Engineer: An arginine on a loop of the target is the site's most distinctive residue, with both charged and aromatic binder side chains gathered around it. The target is a methylated-DNA--[protein]-cysteine S-methyltransferase from unclassified Gammaproteobacteria, possibly a single domain.

Target sequence: MKPSFIKTPIGNFLAHFKDRYLIKLELVNSDEKLFLDQNLQETIDQLIKGKISVNELPLNINELEGTEFQKKVWKSLTKIKYGGTSSYKEIAVSINNPSAVRAVGSACRLNPIPLIIPCHRVLRTDGSIGKYVFGKTNKHKLLKLESYESRNRNKK

Our starting design, a 94-residue helical minibinder: SSAKRILARIKKRMKIIDAALDKLRKNKKANDDSIEAAKIIIVLISRLIKKVKNSPLSEARRHVLILWLSRFLIEAREILERFEEKLRRKRRRR

Structure prediction before any mutation:
């Protein structure tokens, strides 16, 4: 299956599908022109602006490569609303494993579809940012973007 | 509302296509019937894409539905290619 190329505020990615389901988002550093996947790009633009949720995408956590524990964590991440945050401890509690805070952090970093499965929305209990698979600068950028977009959208 | 009813109808058709694709993926018999079934599903998906594009649904909603349908279409075409290749191999070995 040929991967789909997209552009985002935190970099350019190849999106890998297995049959109908998105299974991996891979950061690419190449300047080489890849053919932009128009349908995916337009949908991801809407997702990044908070106009659709991850739960509307062709994504099935059960189809991802990972342990059952990791999949429980990733499923819990999809429940964190756009513009909101959670903590590693709150995630551990939500999956009925309250002592597994370090393991939750590891599972977040092993998220195969960062940006879309929102591991960037998980902070430490004291509100400090924690680690991110694409670095703390990009985590800050996503959190800032979501805060800004949420404020403008919530003017309703 | 009219838009909500249209969305529900599109989603119902997508569930039927989803189930039909799952059945075809599991079908290991490469024959004229399986090839025809795959071709029919491809036509149904293509017609539904056109319906979504011409619908009064919001831009965000249309993008999401077209993404799903484009993935179904790619999958259906890969299944068809698999059946066609298997049938070609059977005919050469006889």
């Amino acid at each position: 299956m040929k991967p789909s190329f997209i552009k985002t505020p935190i970099g350019n990615f190849l999106a890998h599908f297995k049959d109908r389901y998105l299974i991996k988002l891979e950061l690419v550093n190449s300047d080489e022109k890849l053919f932009l996947d128009q349908n995916l790009q337009e949908t991801i633009d809407q997702l990044i602006k908070g106009k659709i949720s991850v739960n509307e995408l062709p994504l099935n956590i059960n189809e991802l490569e990972g342990t059952e524990f990791q999949k429980k964590v990733w499923k819990s991440l999809t429940k964190i609303k756009y513009g909101g945050t959670s903590s590693y401890k709150e995630i551990a509690v939500s999956i009925n494993n309250p002592s597994a805070v370090r393991a939750v952090g590891s599972a977040c970093r092993l998220n195969p579809i960062p940006l879309i499965i929102p591991c960037h929305r998980v902070l430490r209990t004291d509100g400090s940012i924690g680690k991110y698979v694409f670095g703390k600068t990009n985590k800050h950028k996503l959190l800032k973007l979501e805060s800004y977009e949420s404020r403008n959208r919530n003017k309703k | 509302s009219s838009a909500k009813r249209i969305l529900a109808r599109i989603k119902k058709r997508m569930k039927i296509i989803d189930a039909a694709l799952d059945k075809l993926r599991k079908n290991k018999k490469a024959n004229d019937d399986s090839i025809e079934a795959a071709k029919i599903i491809i036509v149904l998906i293509s017609r539904l894409i056109k319906k979504v594009k011409n619908s009064p649904l919001s831009e965000a909603r249309r993008h999401v539905l077209i993404l799903w349908l484009s993935r179904f279409l790619i999958e259906a075409r890969e299944i068809l290619e698999r059946f066609e290749e298997k049938l070609r191999r059977k005919r050469r070995r006889r």

Analyst: All structures and binding outcomes here are computational estimates, and none has been measured. The binder's third helix supplies most of the interface, while its first helix approaches that arginine, the target's Arg20. Each mutant is compared with the parent, meaning the best design so far.

Engineer: Is Ile49Leu likely to harm binding?

Analyst: No, it is predicted to help, and the mutant becomes the parent. Neither side chain at this second-helix position keeps steady contact with the target. Elsewhere, the binder's Asp18 and Glu75 gain backbone-mediated hydrogen bonds with the target's Arg20. A subtle repacking of the helices could be responsible, but that is an inference.

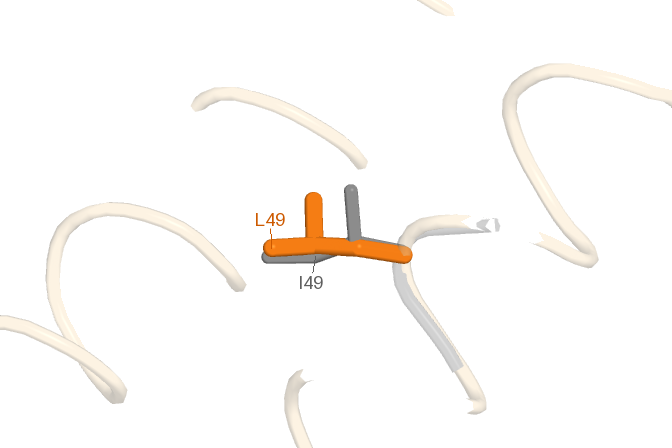
Ile49Leu, with the old side chain in gray and the new in orange; target residues, blue in these close-ups, are too distant to appear here. Here and below, any dashes link polar atoms that lie close in one sampled model; the discussion ignores those that don't recur across predictions.

Engineer: Following Glu75Ala, how does the binder compare with the parent?

Analyst: It is predicted to bind worse, so the glutamate stays. From the third helix, Glu75 forms a salt bridge with the target's Arg20 and hydrogen bonds to its backbone. Alanine keeps only the packing against the target's Asp19. Those bonds apparently outweigh the cost of placing one acid near another.

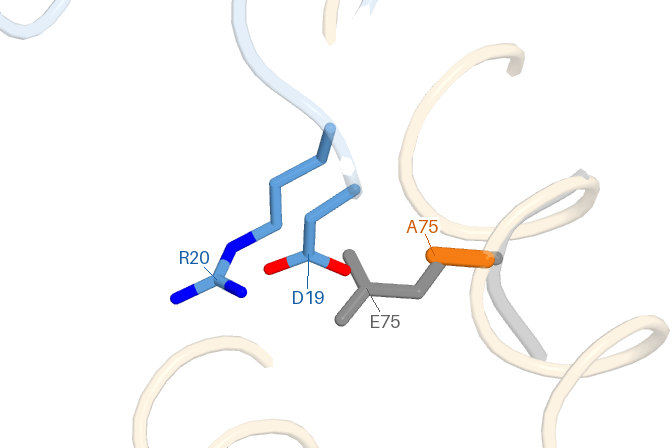
Glu75Ala, with the target's Asp19 and Arg20.

Engineer: True or false: Ala60Asn with Val64Met would outperform the parent.

Analyst: False, the prediction is far worse, and both swaps are dropped. In the parent's third helix, Ala60 rests against the target's Gln46, and Val64 against its Ile52 and Glu56. The mutant cannot be placed on the target with confidence. Larger side chains may crowd this patch, though neither swap can be blamed individually.

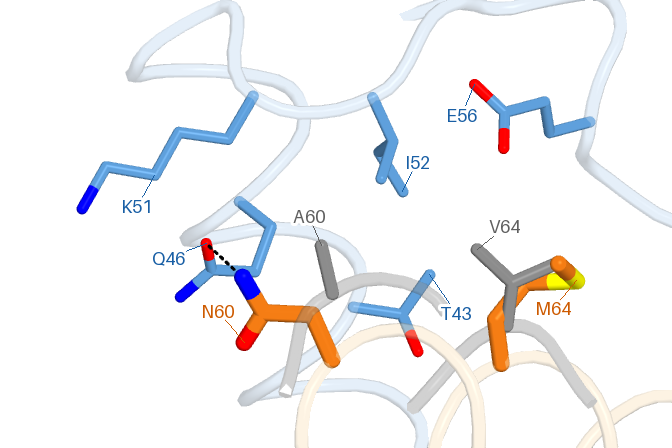
Ala60Asn and Val64Met, with the target's Thr43, Gln46, Lys51, Ile52 and Glu56.

Engineer: Should we expect His63Ala to hurt binding?

Analyst: No, the model favors it, and this is the new parent. The third-helix histidine hydrogen bonds to the target's Glu42 and lies against Glu42 and Gln46. Alanine packs against the target's Glu42 and Thr43, keeping a backbone hydrogen bond with Thr43. The binder's Glu59 now reaches the target's Gln46, and its Ala60 meets the target's Lys51, although the first helix loses some polar contacts. The smaller residue may let the third helix settle closer.

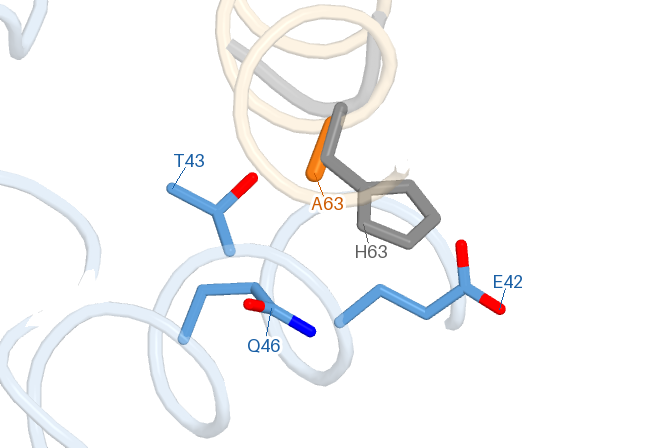
His63Ala, with the target's Glu42, Thr43 and Gln46.

Engineer: How does Ile66Thr compare with that parent?

Analyst: Predicted binding is comparable, and the swap is not kept. Isoleucine, on the third helix, leans on the target's Asn39, whereas threonine only grazes it. That hydrophobic contact with a polar residue seems to contribute little.

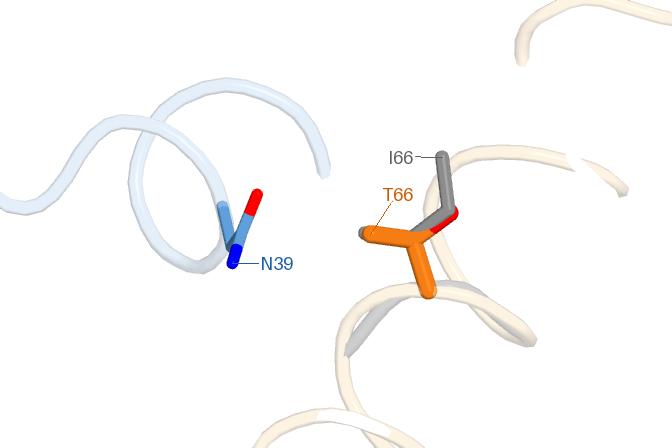
Ile66Thr, with the target's Asn39.

Engineer: True or false: Arg71Gln would beat the parent.

Analyst: False, they tie in the predictions, so arginine remains. Both side chains extend from the third helix to lie against the target's Phe17 and Arg20, but glutamine lacks the hydrogen bond to the backbone of the target's Asp19. That bond and the positive charge both look dispensable in this mutant.

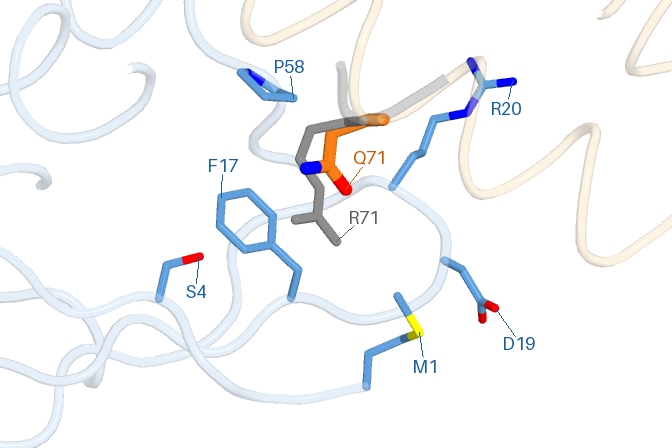
Arg71Gln, with target residues including Phe17, Asp19 and Arg20.

Engineer: Is Glu59Pro likely to be harmful?

Analyst: No, it is predicted to be neutral, and the parent stands. Glutamate packs against the target's Gln46 and hydrogen bonds to it, while proline just brushes Gln46 and the target's Glu42. Proline is often tolerated near the start of a helix, which may apply at this end of the third.

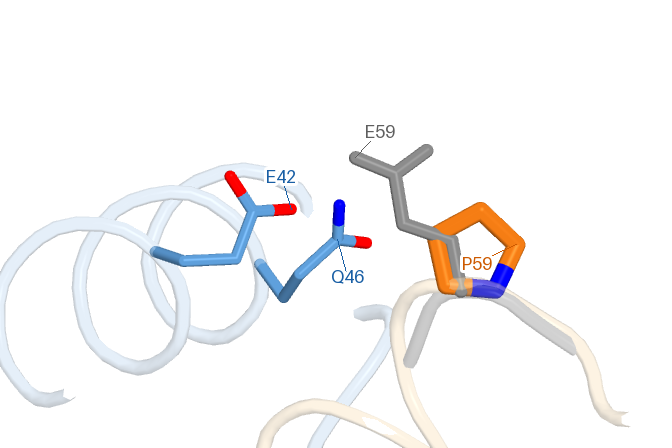
Glu59Pro, with the target's Glu42 and Gln46.

Engineer: Where do Ala63Lys and Val64Ala together leave the binder?

Analyst: Far below the parent in predicted binding, so neither is kept. Lys63 gains a salt bridge to the target's Glu42, but Ala64 scarcely reaches the target's Ile52 and Glu56, where valine fits. The binder also loses contacts with the target's Gln46 and Asn39, while its first helix gains some around the target's Arg20. Lost packing at 64, renewed bulk at 63, or both could explain the drop.

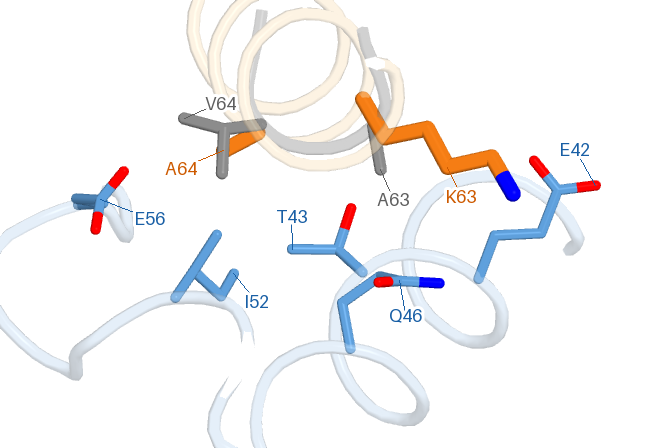
Ala63Lys and Val64Ala, with the target's Glu42, Thr43, Gln46, Ile52 and Glu56.

Engineer: True or false: Asp18Gly with Ile66Lys would outperform the parent.

Analyst: True, it is predicted to bind better, and both swaps enter the parent. Lys66 trades packing on the target's Asn39 for a salt bridge with its Glu42. In the first helix, Gly18 replaces a salt bridge to the target's Arg20 with a backbone hydrogen bond, and the binder's Asp22 takes over the charge pairing. The binder's Leu67 also reaches the target's Asn39. Either swap, or both, could account for the gain.

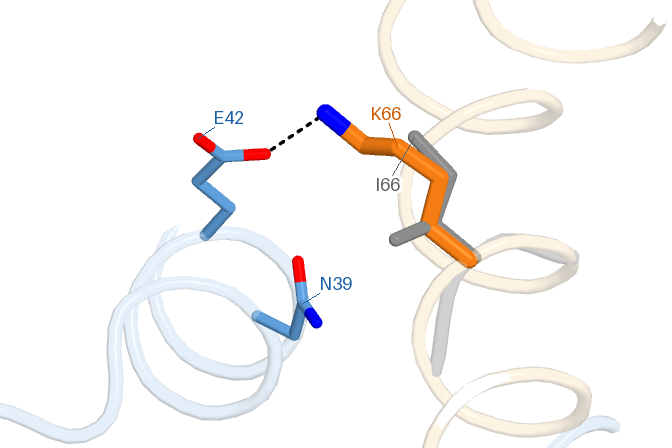
Ile66Lys, with the target's Asn39 and Glu42.

Engineer: Would Arg61Gln damage binding?

Analyst: No, the computed effect is neutral, and arginine is retained. Its salt bridge from the third helix to the target's Glu56 disappears, and glutamine finds no lasting partner. Water may compete well for those charges, leaving the pair worth little.

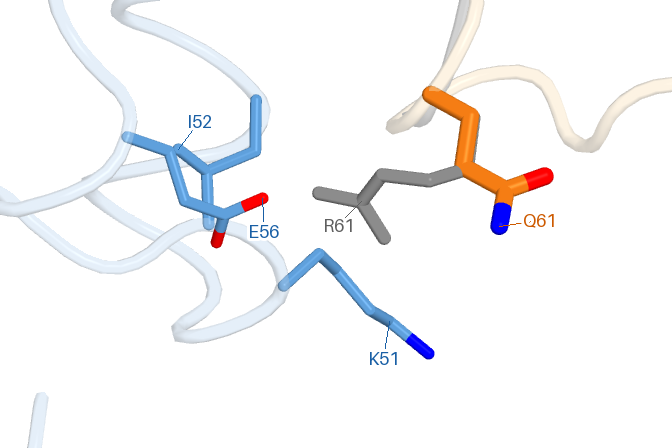
Arg61Gln, with the target's Lys51, Ile52 and Glu56.

Engineer: After Lys23Arg, how does the binder compare?

Analyst: It is expected to bind about as well, and the parent is unchanged. This first-helix swap preserves the positive charge, and neither residue has a steady partner on the target.

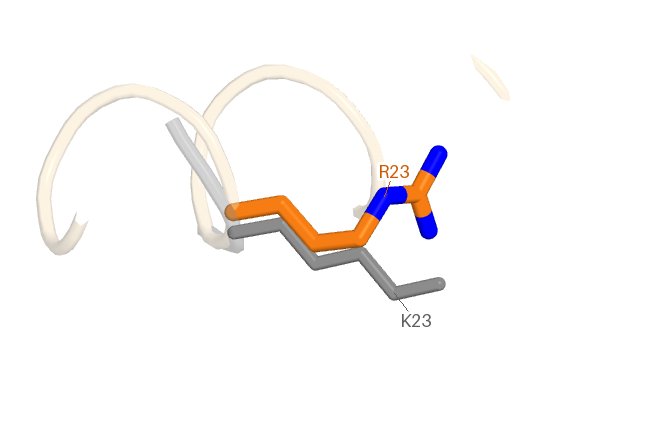
Lys23Arg, with no target residue near enough to draw.

Engineer: True or false: Leu44Ile would come out ahead.

Analyst: False, the model has them level, so leucine stays. Neither isomer engages the target steadily from the second helix. The similar exchange at binder position 49 is predicted to help, and direct contacts do not explain the difference.

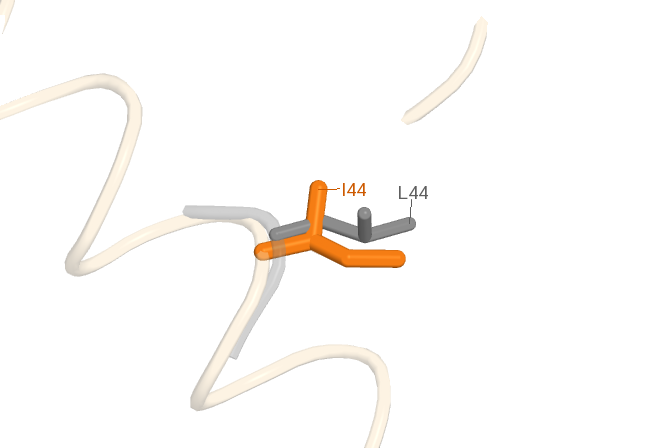
Leu44Ile, with no target residue near enough to draw.

Engineer: Is Leu21Ala with Arg71Asn likely to be harmful?

Analyst: Yes, predicted binding falls, and the pair is discarded. First-helix position 21 only skims the target's Arg20 with either residue. Asn71 still contacts the target's Phe17 and Arg20, with its hydrogen bond shifting from the backbone of the target's Asp19 to that of Arg20. So little changes that the cause is unclear. Asparagine's weak preference for helices, or lost leucine packing within the binder, might contribute.

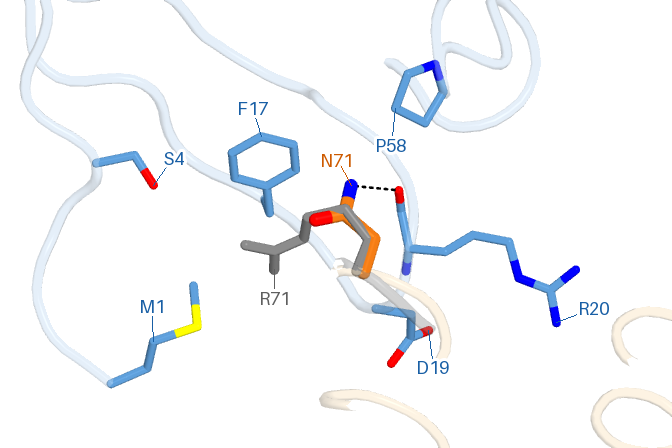
Arg71Asn, with target residues including Phe17, Asp19 and Arg20.

Engineer: How does Ala60Pro with Arg77Gln measure up?

Analyst: Comparably, by prediction, and neither swap is adopted. Proline sits against the target's Gln46 and Lys51 just as alanine does, suggesting that another compact residue fits there. Position 77, further along the third helix, has no consistent target contact before or after.

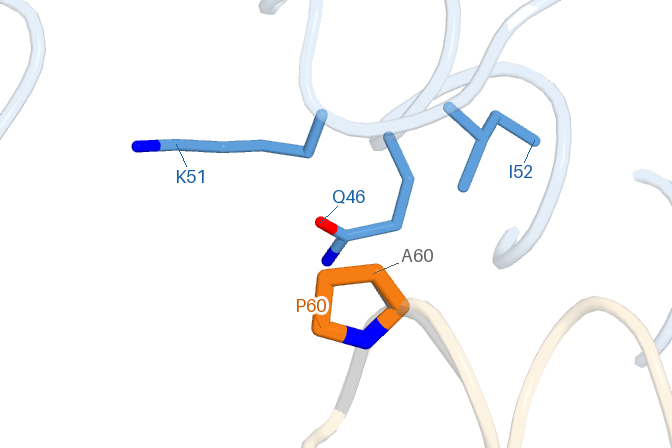
Ala60Pro, with the target's Gln46, Lys51 and Ile52.

Engineer: True or false: Arg25Ile with Lys66Arg would surpass the parent.

Analyst: False, a tie is predicted, and the parent carries on. Arg66 preserves the salt bridge to the target's Glu42. Ile25 removes a first-helix positive charge near the target's Arg20, but hardly contacts that residue. The binder's Gly18 loses its hydrogen bond and Glu59 its packing, which might offset any relief from repulsion.

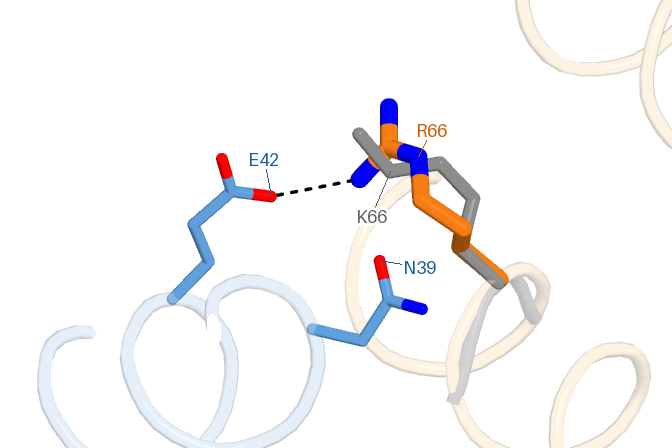
Lys66Arg, with the target's Asn39 and Glu42.

Engineer: Are Glu59Thr and Arg71Glu together likely to hurt?

Analyst: Yes, the predicted loss is large, and both are rejected. Thr59 has only a glancing contact with the target's Gln46, where glutamate packs. Glu71 still lies against the target's Phe17 and Arg20, but loses the hydrogen bond to its Asp19 backbone. Since proline at 59 and glutamine at 71 are tolerated, I suspect the new negative charge near the target's Asp19 and the binder's own Glu75. The paired swap cannot establish that.

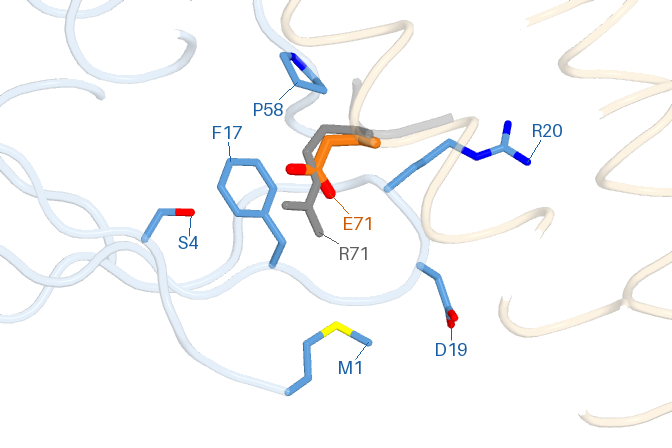
Arg71Glu, with target residues including Phe17, Asp19 and Arg20.

Engineer: Following Glu59Gln, how does binding compare?

Analyst: It is modelled as much the same, so glutamate remains. Glutamine has a similar shape and keeps the packing against the target's Gln46, suggesting that charge matters little here.

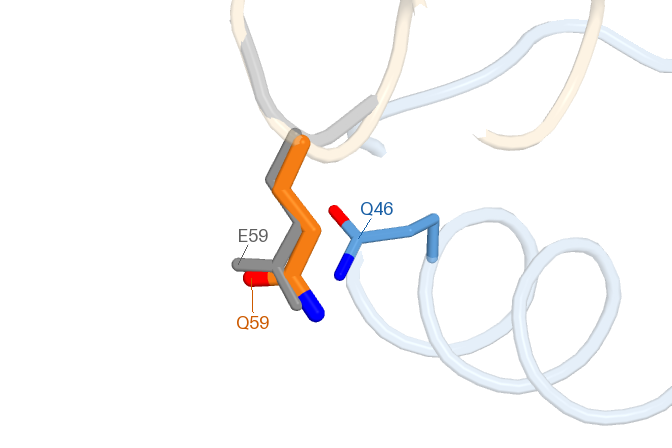
Glu59Gln, with the target's Gln46.

Engineer: True or false: Leu67Asn would outperform the parent.

Analyst: False, it is predicted to bind far worse, and leucine stays. From the middle of the third helix, leucine nestles among the target's Asn39, Leu40, Thr43 and Pro58. Asparagine keeps only Leu40 and Thr43, and probably pays for bringing a polar amide into a largely nonpolar spot. A new salt bridge from the binder's Arg71 to the target's Asp37 does not compensate.

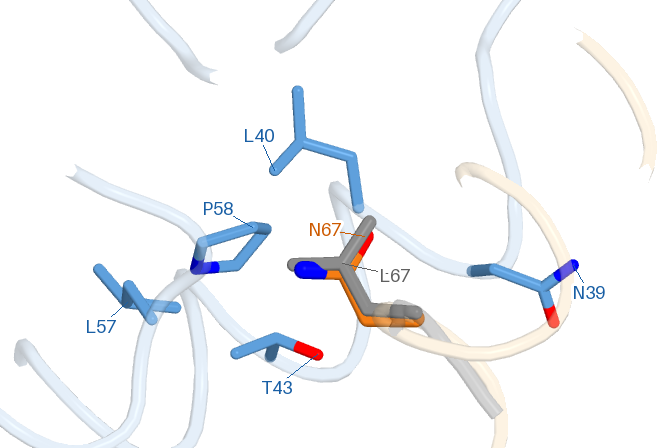
Leu67Asn, with the target's Asn39, Leu40, Thr43, Leu57 and Pro58.

Engineer: Which design is best overall?

Analyst: The one carrying Asp18Gly, Ile49Leu, His63Ala and Ile66Lys. It is predicted to bind far better than the starting design, with a confidently modelled interface.

Final sequence: SSAKRILARIKKRMKIIGAALDKLRKNKKANDDSIEAAKIIIVLISRLLKKVKNSPLSEARRAVLKLWLSRFLIEAREILERFEEKLRRKRRRR

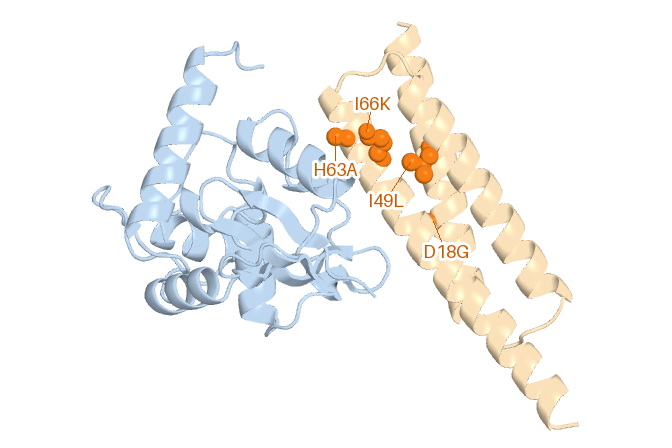
The final complex, with the target in pale blue, the binder in pale orange and side chains that differ from the start as orange spheres.

Engineer: What does this target want from a binder?

Analyst: The predictions favor a helix with a hydrophobic center: Leu67 against the target's Leu40 and Pro58, and probably Val64 against its Ile52. The binder's Trp68 lies on the target's Tyr21, Leu57 and Pro58, and its Phe72 on the target's Arg20, though neither is tested by a swap. Compact residues suit binder positions 60 and 63, and leucine is preferred at 49, away from the interface.

Around that center, the predictions favor Glu75 paired with the target's Arg20, and arginine or glutamine at binder position 71. Gly18 and Lys66 help as a pair, with the lysine facing the target's Glu42, while binder positions 59 and 61 look more forgiving. They argue against asparagine at 67 and losing the acid at 75. Less certainly, because the evidence comes from paired swaps, they also argue against resizing Val64, adding bulk at 60 or 63, and placing an acid at 71.